# Designing a minibinder against a long helix of the HI1506-related protein

An exposed helix offers no deep pocket to fill. On this HI1506-related protein from Enterobacteriaceae, the site mixes aliphatic side chains with polar and charged ones, so a binder must cover greasy surface without stranding groups that need water or a hydrogen-bond partner.

Target sequence, possibly a single domain: MIYITAKRNGFYRCGIAHSDQTTAYPDDHFTPEQLAALEAEPMLIVTRDNPQTATQEAAEQQIAALKQALTQTQQHNAELREELDAAHARLAELTGDAKVTTPKAKAK

Starting minibinder, 70 residues: SNKLKKMLKLMKAIKENIEKLKKILKELDKYAKYDEKGEYKELSKEIEESMKETDVKEEIKEVEELLKNN

Folding the sequences together gives this model.
């Protein structure tokens, strides 16, 4: 199957007024020369994969990977903050510096 | 001294992670129209709150000044 979508509805190419809605054609509907012209046309989107399903699936996979990376980075950052809060509290005990505030973030 | 330098290393690591989180959120925005379950908005809100709680920008400045004054 060859899927063709025009960027402007009714764009005429290779004897067809192409729709801005994706239209499916059999693989042998066009000659090799016609198919080359259609693929080279900047006003036409030509693909062999269903563009709606393939785009959605690819985006969902990328979203899932990004969400996982985001959560892992957040967890690592919270762990580092806990270590920093402990170091702040230890420094305050050693120096008696009143400017170093209470370790309230560690209380949780 | 060495304790202040260790603290500065931890703070810089946190700052780098916050920048990484911001970059990932920006990339997720590009895919927002494909998020059919709507999970991105809730996760983004949680991450933004976490970044505020772990922000060390002011603490880095304070430790750097202490190191320069030693």
């Amino acid at each position: 199957m060859i899927y063709i979508t025009a960027k402007r509805n009714g764009f005429y190419r290779c004897g067809i007024a192409h729709s801005d809605q994706t239209t499916a054609y059999p693989d042998d509907h066009f000659t090799p020369e016609q198919l080359a012209a259609l693929e080279a046309e900047p006003m036409l989107i030509v693909t062999r994969d269903n563009p709606q399903t393939a785009t959605q699936e690819a985006a969902e996979q990328q979203i899932a990977a990004l969400k996982q990376a985001l959560t892992q980075t957040q967890q690592h950052n919270a762990e580092l903050r806990e270590e920093l809060d402990a170091a702040h509290a230890r420094l305050a005990e050693l120096t008696g510096d009143a400017k170093v505030t209470t370790p309230k973030a560690k209380a949780k | 001294s060495n304790k202040l330098k260790k603290m500065l290393k931890l703070m810089k690591a946190i700052k780098e992670n916050i920048e990484k989180l911001k970059k990932i959120l920006k990339e997720l925005d590009k895919y927002a129209k494909y998020d059919e379950k709507g999970e991105y908005k809730e996760l983004s809100k949680e991450i933004e709150e976490s970044m505020k709680e772990t922000d060390v920008k002011e603490e880095i400045k304070e430790v750097e000044e202490l190191l320069k004054n030693n």

All structures and binding outcomes here are computed predictions, not measurements.

The binder's first helix runs along the target from A59 to L94. Its second meets the middle of that stretch, and its third pairs binder E59 with target R81. Each mutant is built from and compared with the template, the best design so far. Swaps always refer to the binder.

## M11L, Y40E, E46M

Together, M11L, Y40E and E46M leave predicted binding about the same. Leucine covers target L84 as methionine does, binder E40 grazes target I63, and binder M46 reaches target L70 while binder L21 loses it. The starting design remains the template.

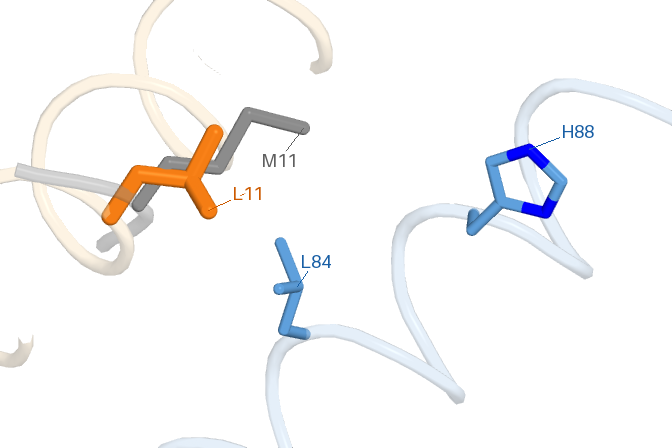
M11L beside target L84 and H88, with the old side chain gray, the new one orange and target residues blue. Only one of the repeated predictions is pictured each time, with dashes for its possible hydrogen bonds; the discussion ignores those that don't recur across predictions.

## M11V, A13E, I47M

M11V, A13E and I47M are predicted to be tolerated, without gain, and are not kept. Valine still meets target L84, methionine preserves the contacts with target L70 and Q74, and position 13 stays at the fringe of target L80.

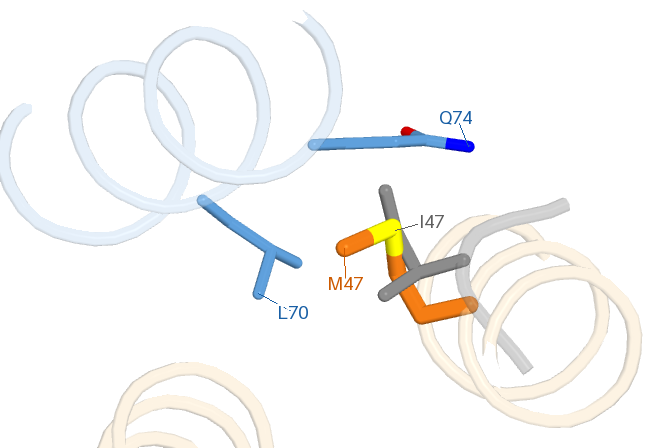
I47M with target L70 and Q74.

## L4Y, E36V

The L4Y, E36V mutant outperforms the template in silico and replaces it. Tyrosine rests against target L91, which leucine only brushes, and valine removes a negative charge near target E60. Better packing, less repulsion or both could be responsible.

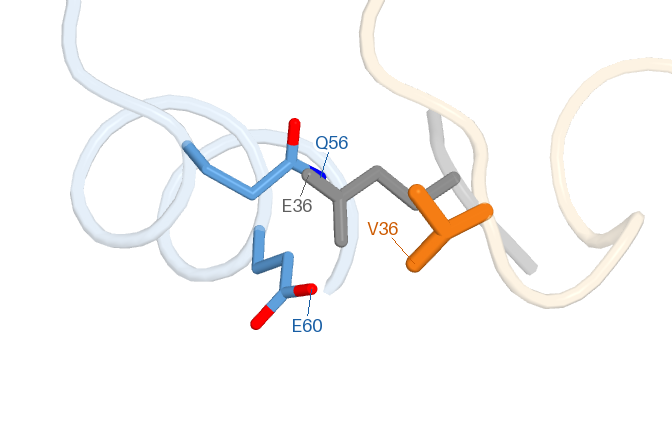
E36V near target Q56 and E60, with the old binder overlaid on the new pose.

## K20R, K23N, E39M

With K20R, K23N and E39M, predicted binding hardly moves, and the template stands. Position 39 trades a salt bridge with target K67 for nonpolar contact with target I63, possibly an even exchange. The other swapped positions have little or no contact.

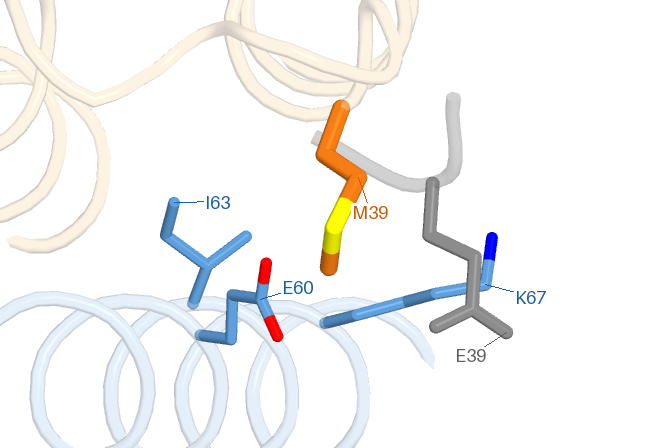
E39M among target E60, I63 and K67.

## L10I, K20R, E39M

Combining L10I, K20R and E39M is expected to help, and all three carry forward. Isoleucine keeps target E83 and L84 and adds L80, while methionine lies against target E60 and I63. The other two swaps bring no gain alongside K23N, which suggests that isoleucine's branching fits these leucines better.

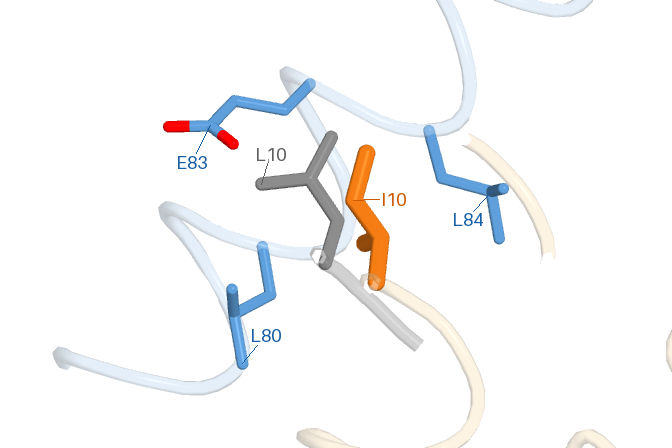
L10I against target L80, E83 and L84.

## E46G, E53Q, E59R

E46G, E53Q and E59R are predicted to be severely damaging and are dropped. Glycine forfeits packing with target L70 and a hydrogen bond to target Q74, and may loosen the helix. Arginine puts a like charge beside target R81, formerly a salt-bridge partner. Its new bonds to target D85 and H88 apparently cannot compensate, nor can a backbone hydrogen bond between binder Q53 and target R81.

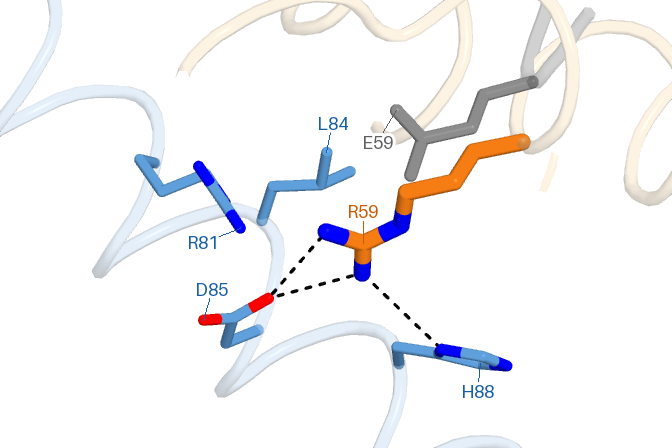
E59R with target R81, L84, D85 and H88.

## K6R, K33S, T54A

After K6R, K33S and T54A, predicted binding is stronger, making this mutant the template. Arginine forms a salt bridge with target E83, where lysine has no lasting partner. Serine sits clear of the target, and alanine eases away from target N77. The bridge is a plausible cause but is not tested alone.

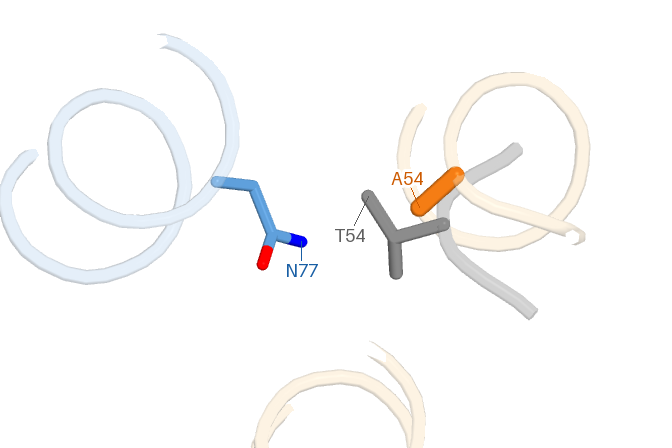
T54A beside target N77.

## A13G, I24M, D35G

The A13G, I24M, D35G mutant underperforms in silico and is set aside. Methionine adds contact with target L70, but G13 largely loses target L80, and G35 loses a backbone hydrogen bond to target Q56. The binder's new glycines may also make it too flexible.

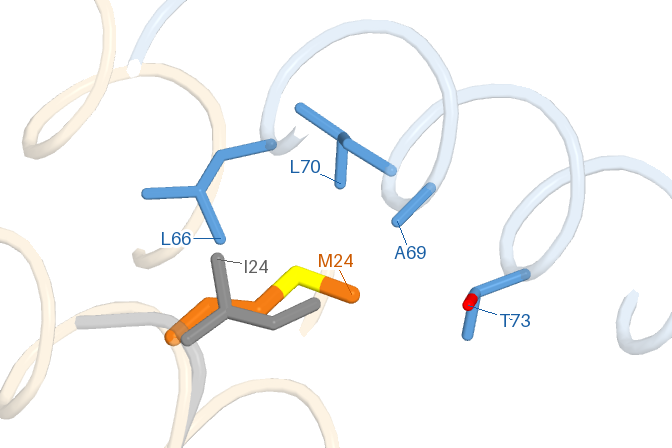
I24M near target L66, A69, L70 and T73, with the old binder overlaid on the new pose.

## A13E, L21P, E46M

A13E, L21P and E46M are predicted to diminish binding sharply, so the template stays. The binder cannot be placed reliably, leaving no new contacts to interpret. Proline is the likely culprit: it disrupts helical hydrogen bonding, here opposite target T73, and the other swaps each appear in earlier tolerated mutants.

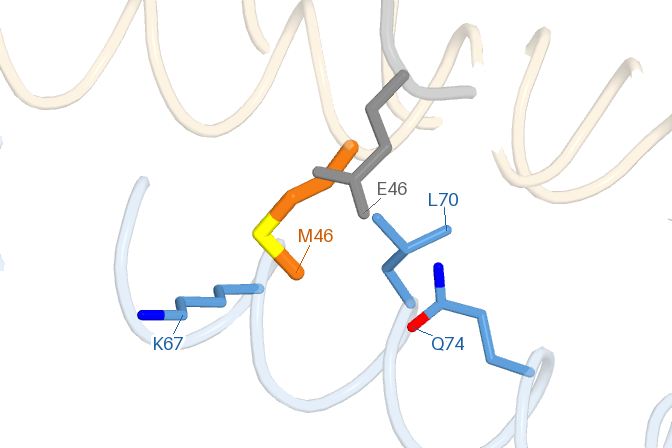
E46M with target K67, L70 and Q74.

## Y31F

Y31F alone is predicted to be neutral and is not adopted. Either ring lies against target A59, Q62 and I63, so the hydroxyl seems dispensable.

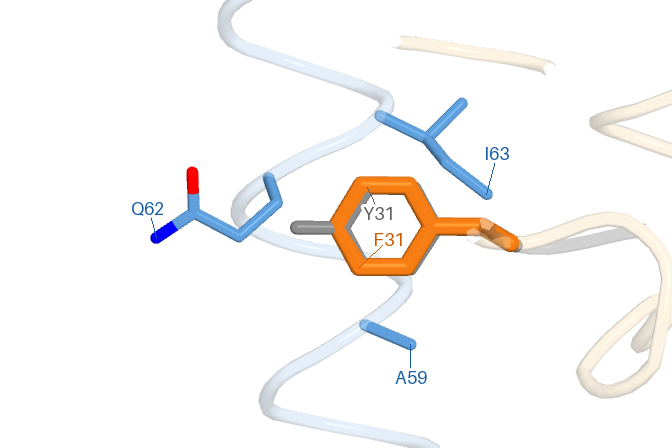
Y31F against target A59, Q62 and I63.

## I10L, N17H, L43Y

The swaps I10L, N17H and L43Y are expected to hurt and are discarded. Returning to leucine gives up target L80. Histidine touches target H76 but lacks asparagine's hydrogen bond to it, and tyrosine leaves target L66 and L70 for I63. Any of these losses could matter.

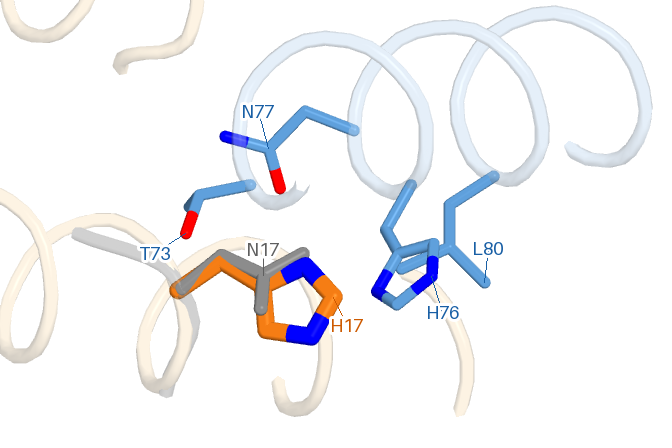
N17H near target T73, H76, N77 and L80, with the old binder overlaid on the new pose.

## Y4I, A54V, E59Y

For Y4I, A54V and E59Y, predicted binding is weaker, and none is kept. Isoleucine falls short of target L91, and position 59 again loses its salt bridge with target R81. These losses seem to outweigh valine's contact with target N77 and tyrosine's with target L84, D85, H88 and T102.

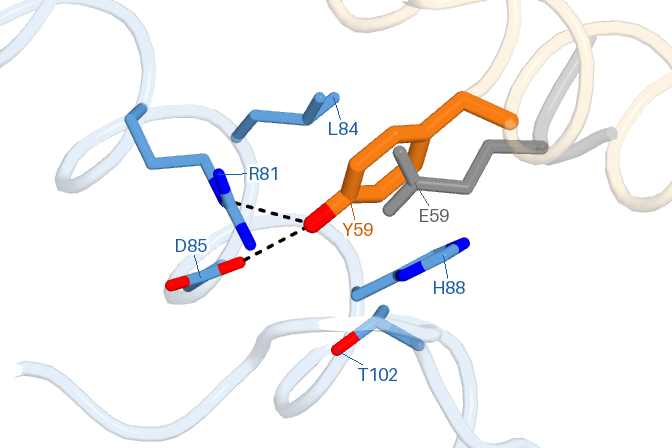
E59Y among target R81, L84, D85, H88 and T102.

## L21M

L21M is predicted to boost binding and enters the template. Leucine meets only target T73, whereas the longer, flexible methionine also reaches target L70, probably covering that nonpolar patch better. Other contacts follow: binder I24 joins in on target L70, and binder K37 forms a salt bridge with target E60.

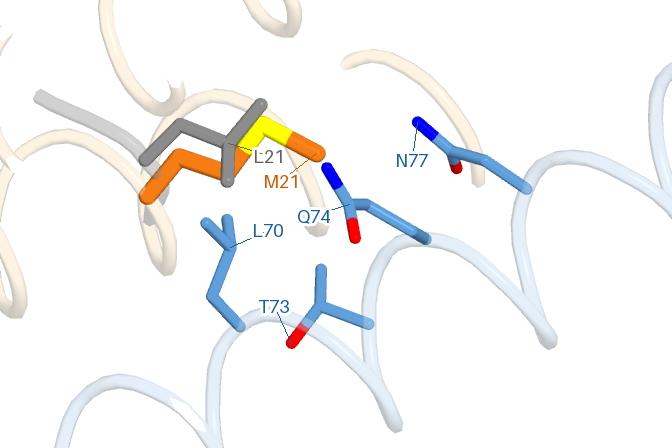
L21M with target L70, T73, Q74 and N77.

## K3I, M11L, V36E

Jointly, K3I, M11L and V36E are predicted to be advantageous, and they carry forward. Lysine only skims target L94, while isoleucine settles against target A87, R90 and L91, plausibly extending the hydrophobic seam. Positions 11 and 36 keep target L84 and Q56, respectively. Glutamate's return suggests that valine is not essential at 36.

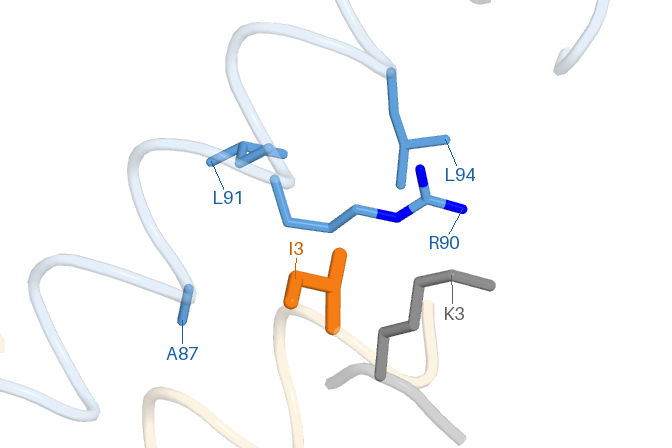
K3I beside target A87, R90, L91 and L94.

## Y40G

Y40G makes no appreciable difference to predicted binding, and the template keeps tyrosine. Both residues are marginal to target I63, which may explain why the ring is expendable.

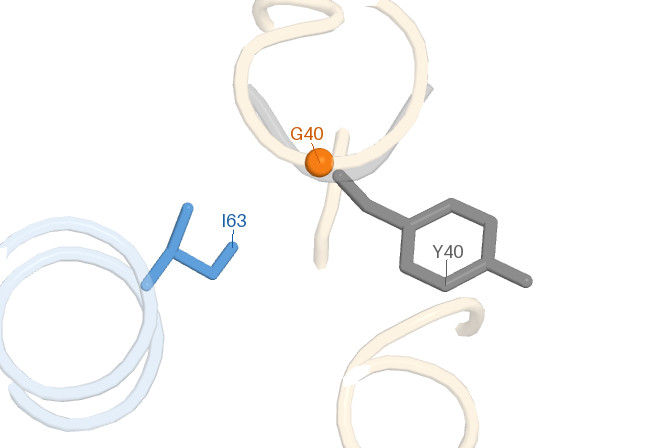
Y40G near target I63.

## I14M, M21L, E36S

The mutant carrying I14M, M21L and E36S underperforms in silico and is rejected. Position 14 keeps target L80 and R81, and serine hydrogen-bonds to target Q56. However, binder positions 21 and 24 release target L70, mirroring the L21M result, and binder N17 loses target N77.

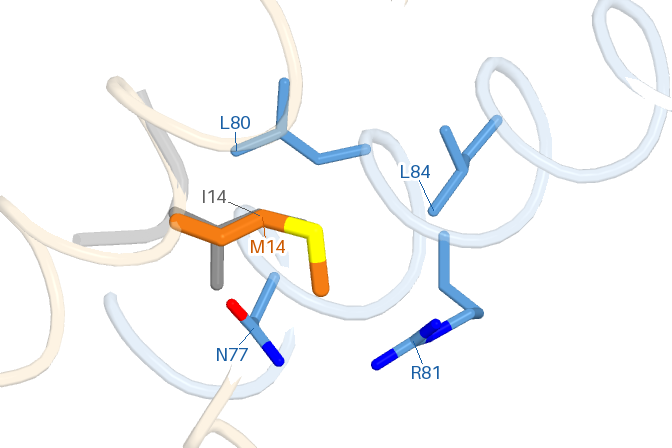
I14M with target N77, L80, R81 and L84.

## N17K, I24V, K37Y

N17K, I24V and K37Y are expected to hurt, leaving the template in place. Lysine reaches target L80 but lacks the hydrogen bonds to target H76 and N77. The shorter valine loses target A69 and L70, and tyrosine cannot keep the salt bridge with target E60. Each may contribute.

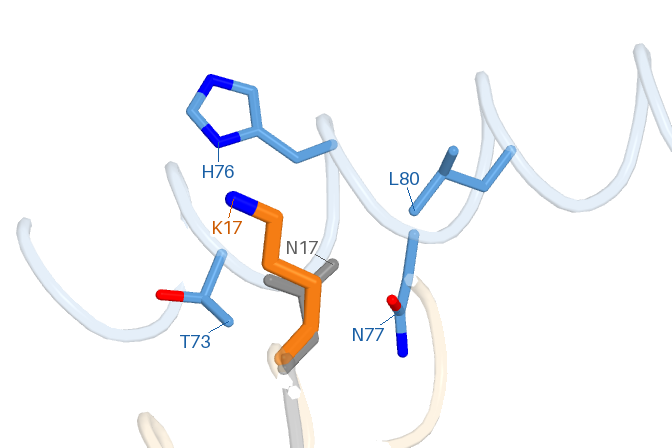
N17K near target T73, H76, N77 and L80, with the old binder overlaid on the new pose.

## K3I, L4Y, K6R, L10I, M11L, K20R, L21M, K33S, E39M, T54A

The best design overall is the K3I, M11L, V36E mutant, which differs from the start by the swaps in this heading. Its predicted binding is far stronger than the starting design's, and its interface is modelled with confidence.

Final sequence: SNIYKRMLKILKAIKENIERMKKILKELDKYASYDEKGMYKELSKEIEESMKEADVKEEIKEVEELLKNN

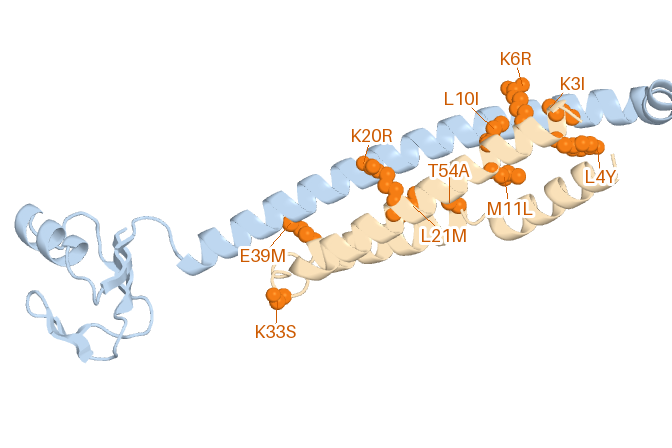
The final complex, with the target pale blue, the binder pale orange and side chains that differ from the start as orange spheres.

The predictions favor a long nonpolar stripe on the binder's first helix. Binder I3, Y4 and M7 cover the region around target L91, and binder I10, L11 and I14 cover target L80 and L84. Binder M21 and I24 supply the reach for target L70. Binder L28 and an aromatic ring at 31 meet target I63, with binder M39 and L43 flanking from the second helix.

Where the target is polar, the predictions favor matched partners: asparagine at 17 for target H76 and N77, glutamate at 46 for target K67 and Q74, lysine at 37 for target E60, and glutamate at 59 for target R81. Binder position 11 accepts several aliphatic side chains, and 40 is permissive.

The predictions disfavor proline in the first helix, glycine at contacting positions, shortened side chains at 4 or 24, and broken polar pairings. Most of these preferences are inferred from combined swaps, since only L21M, Y31F and Y40G are tested singly.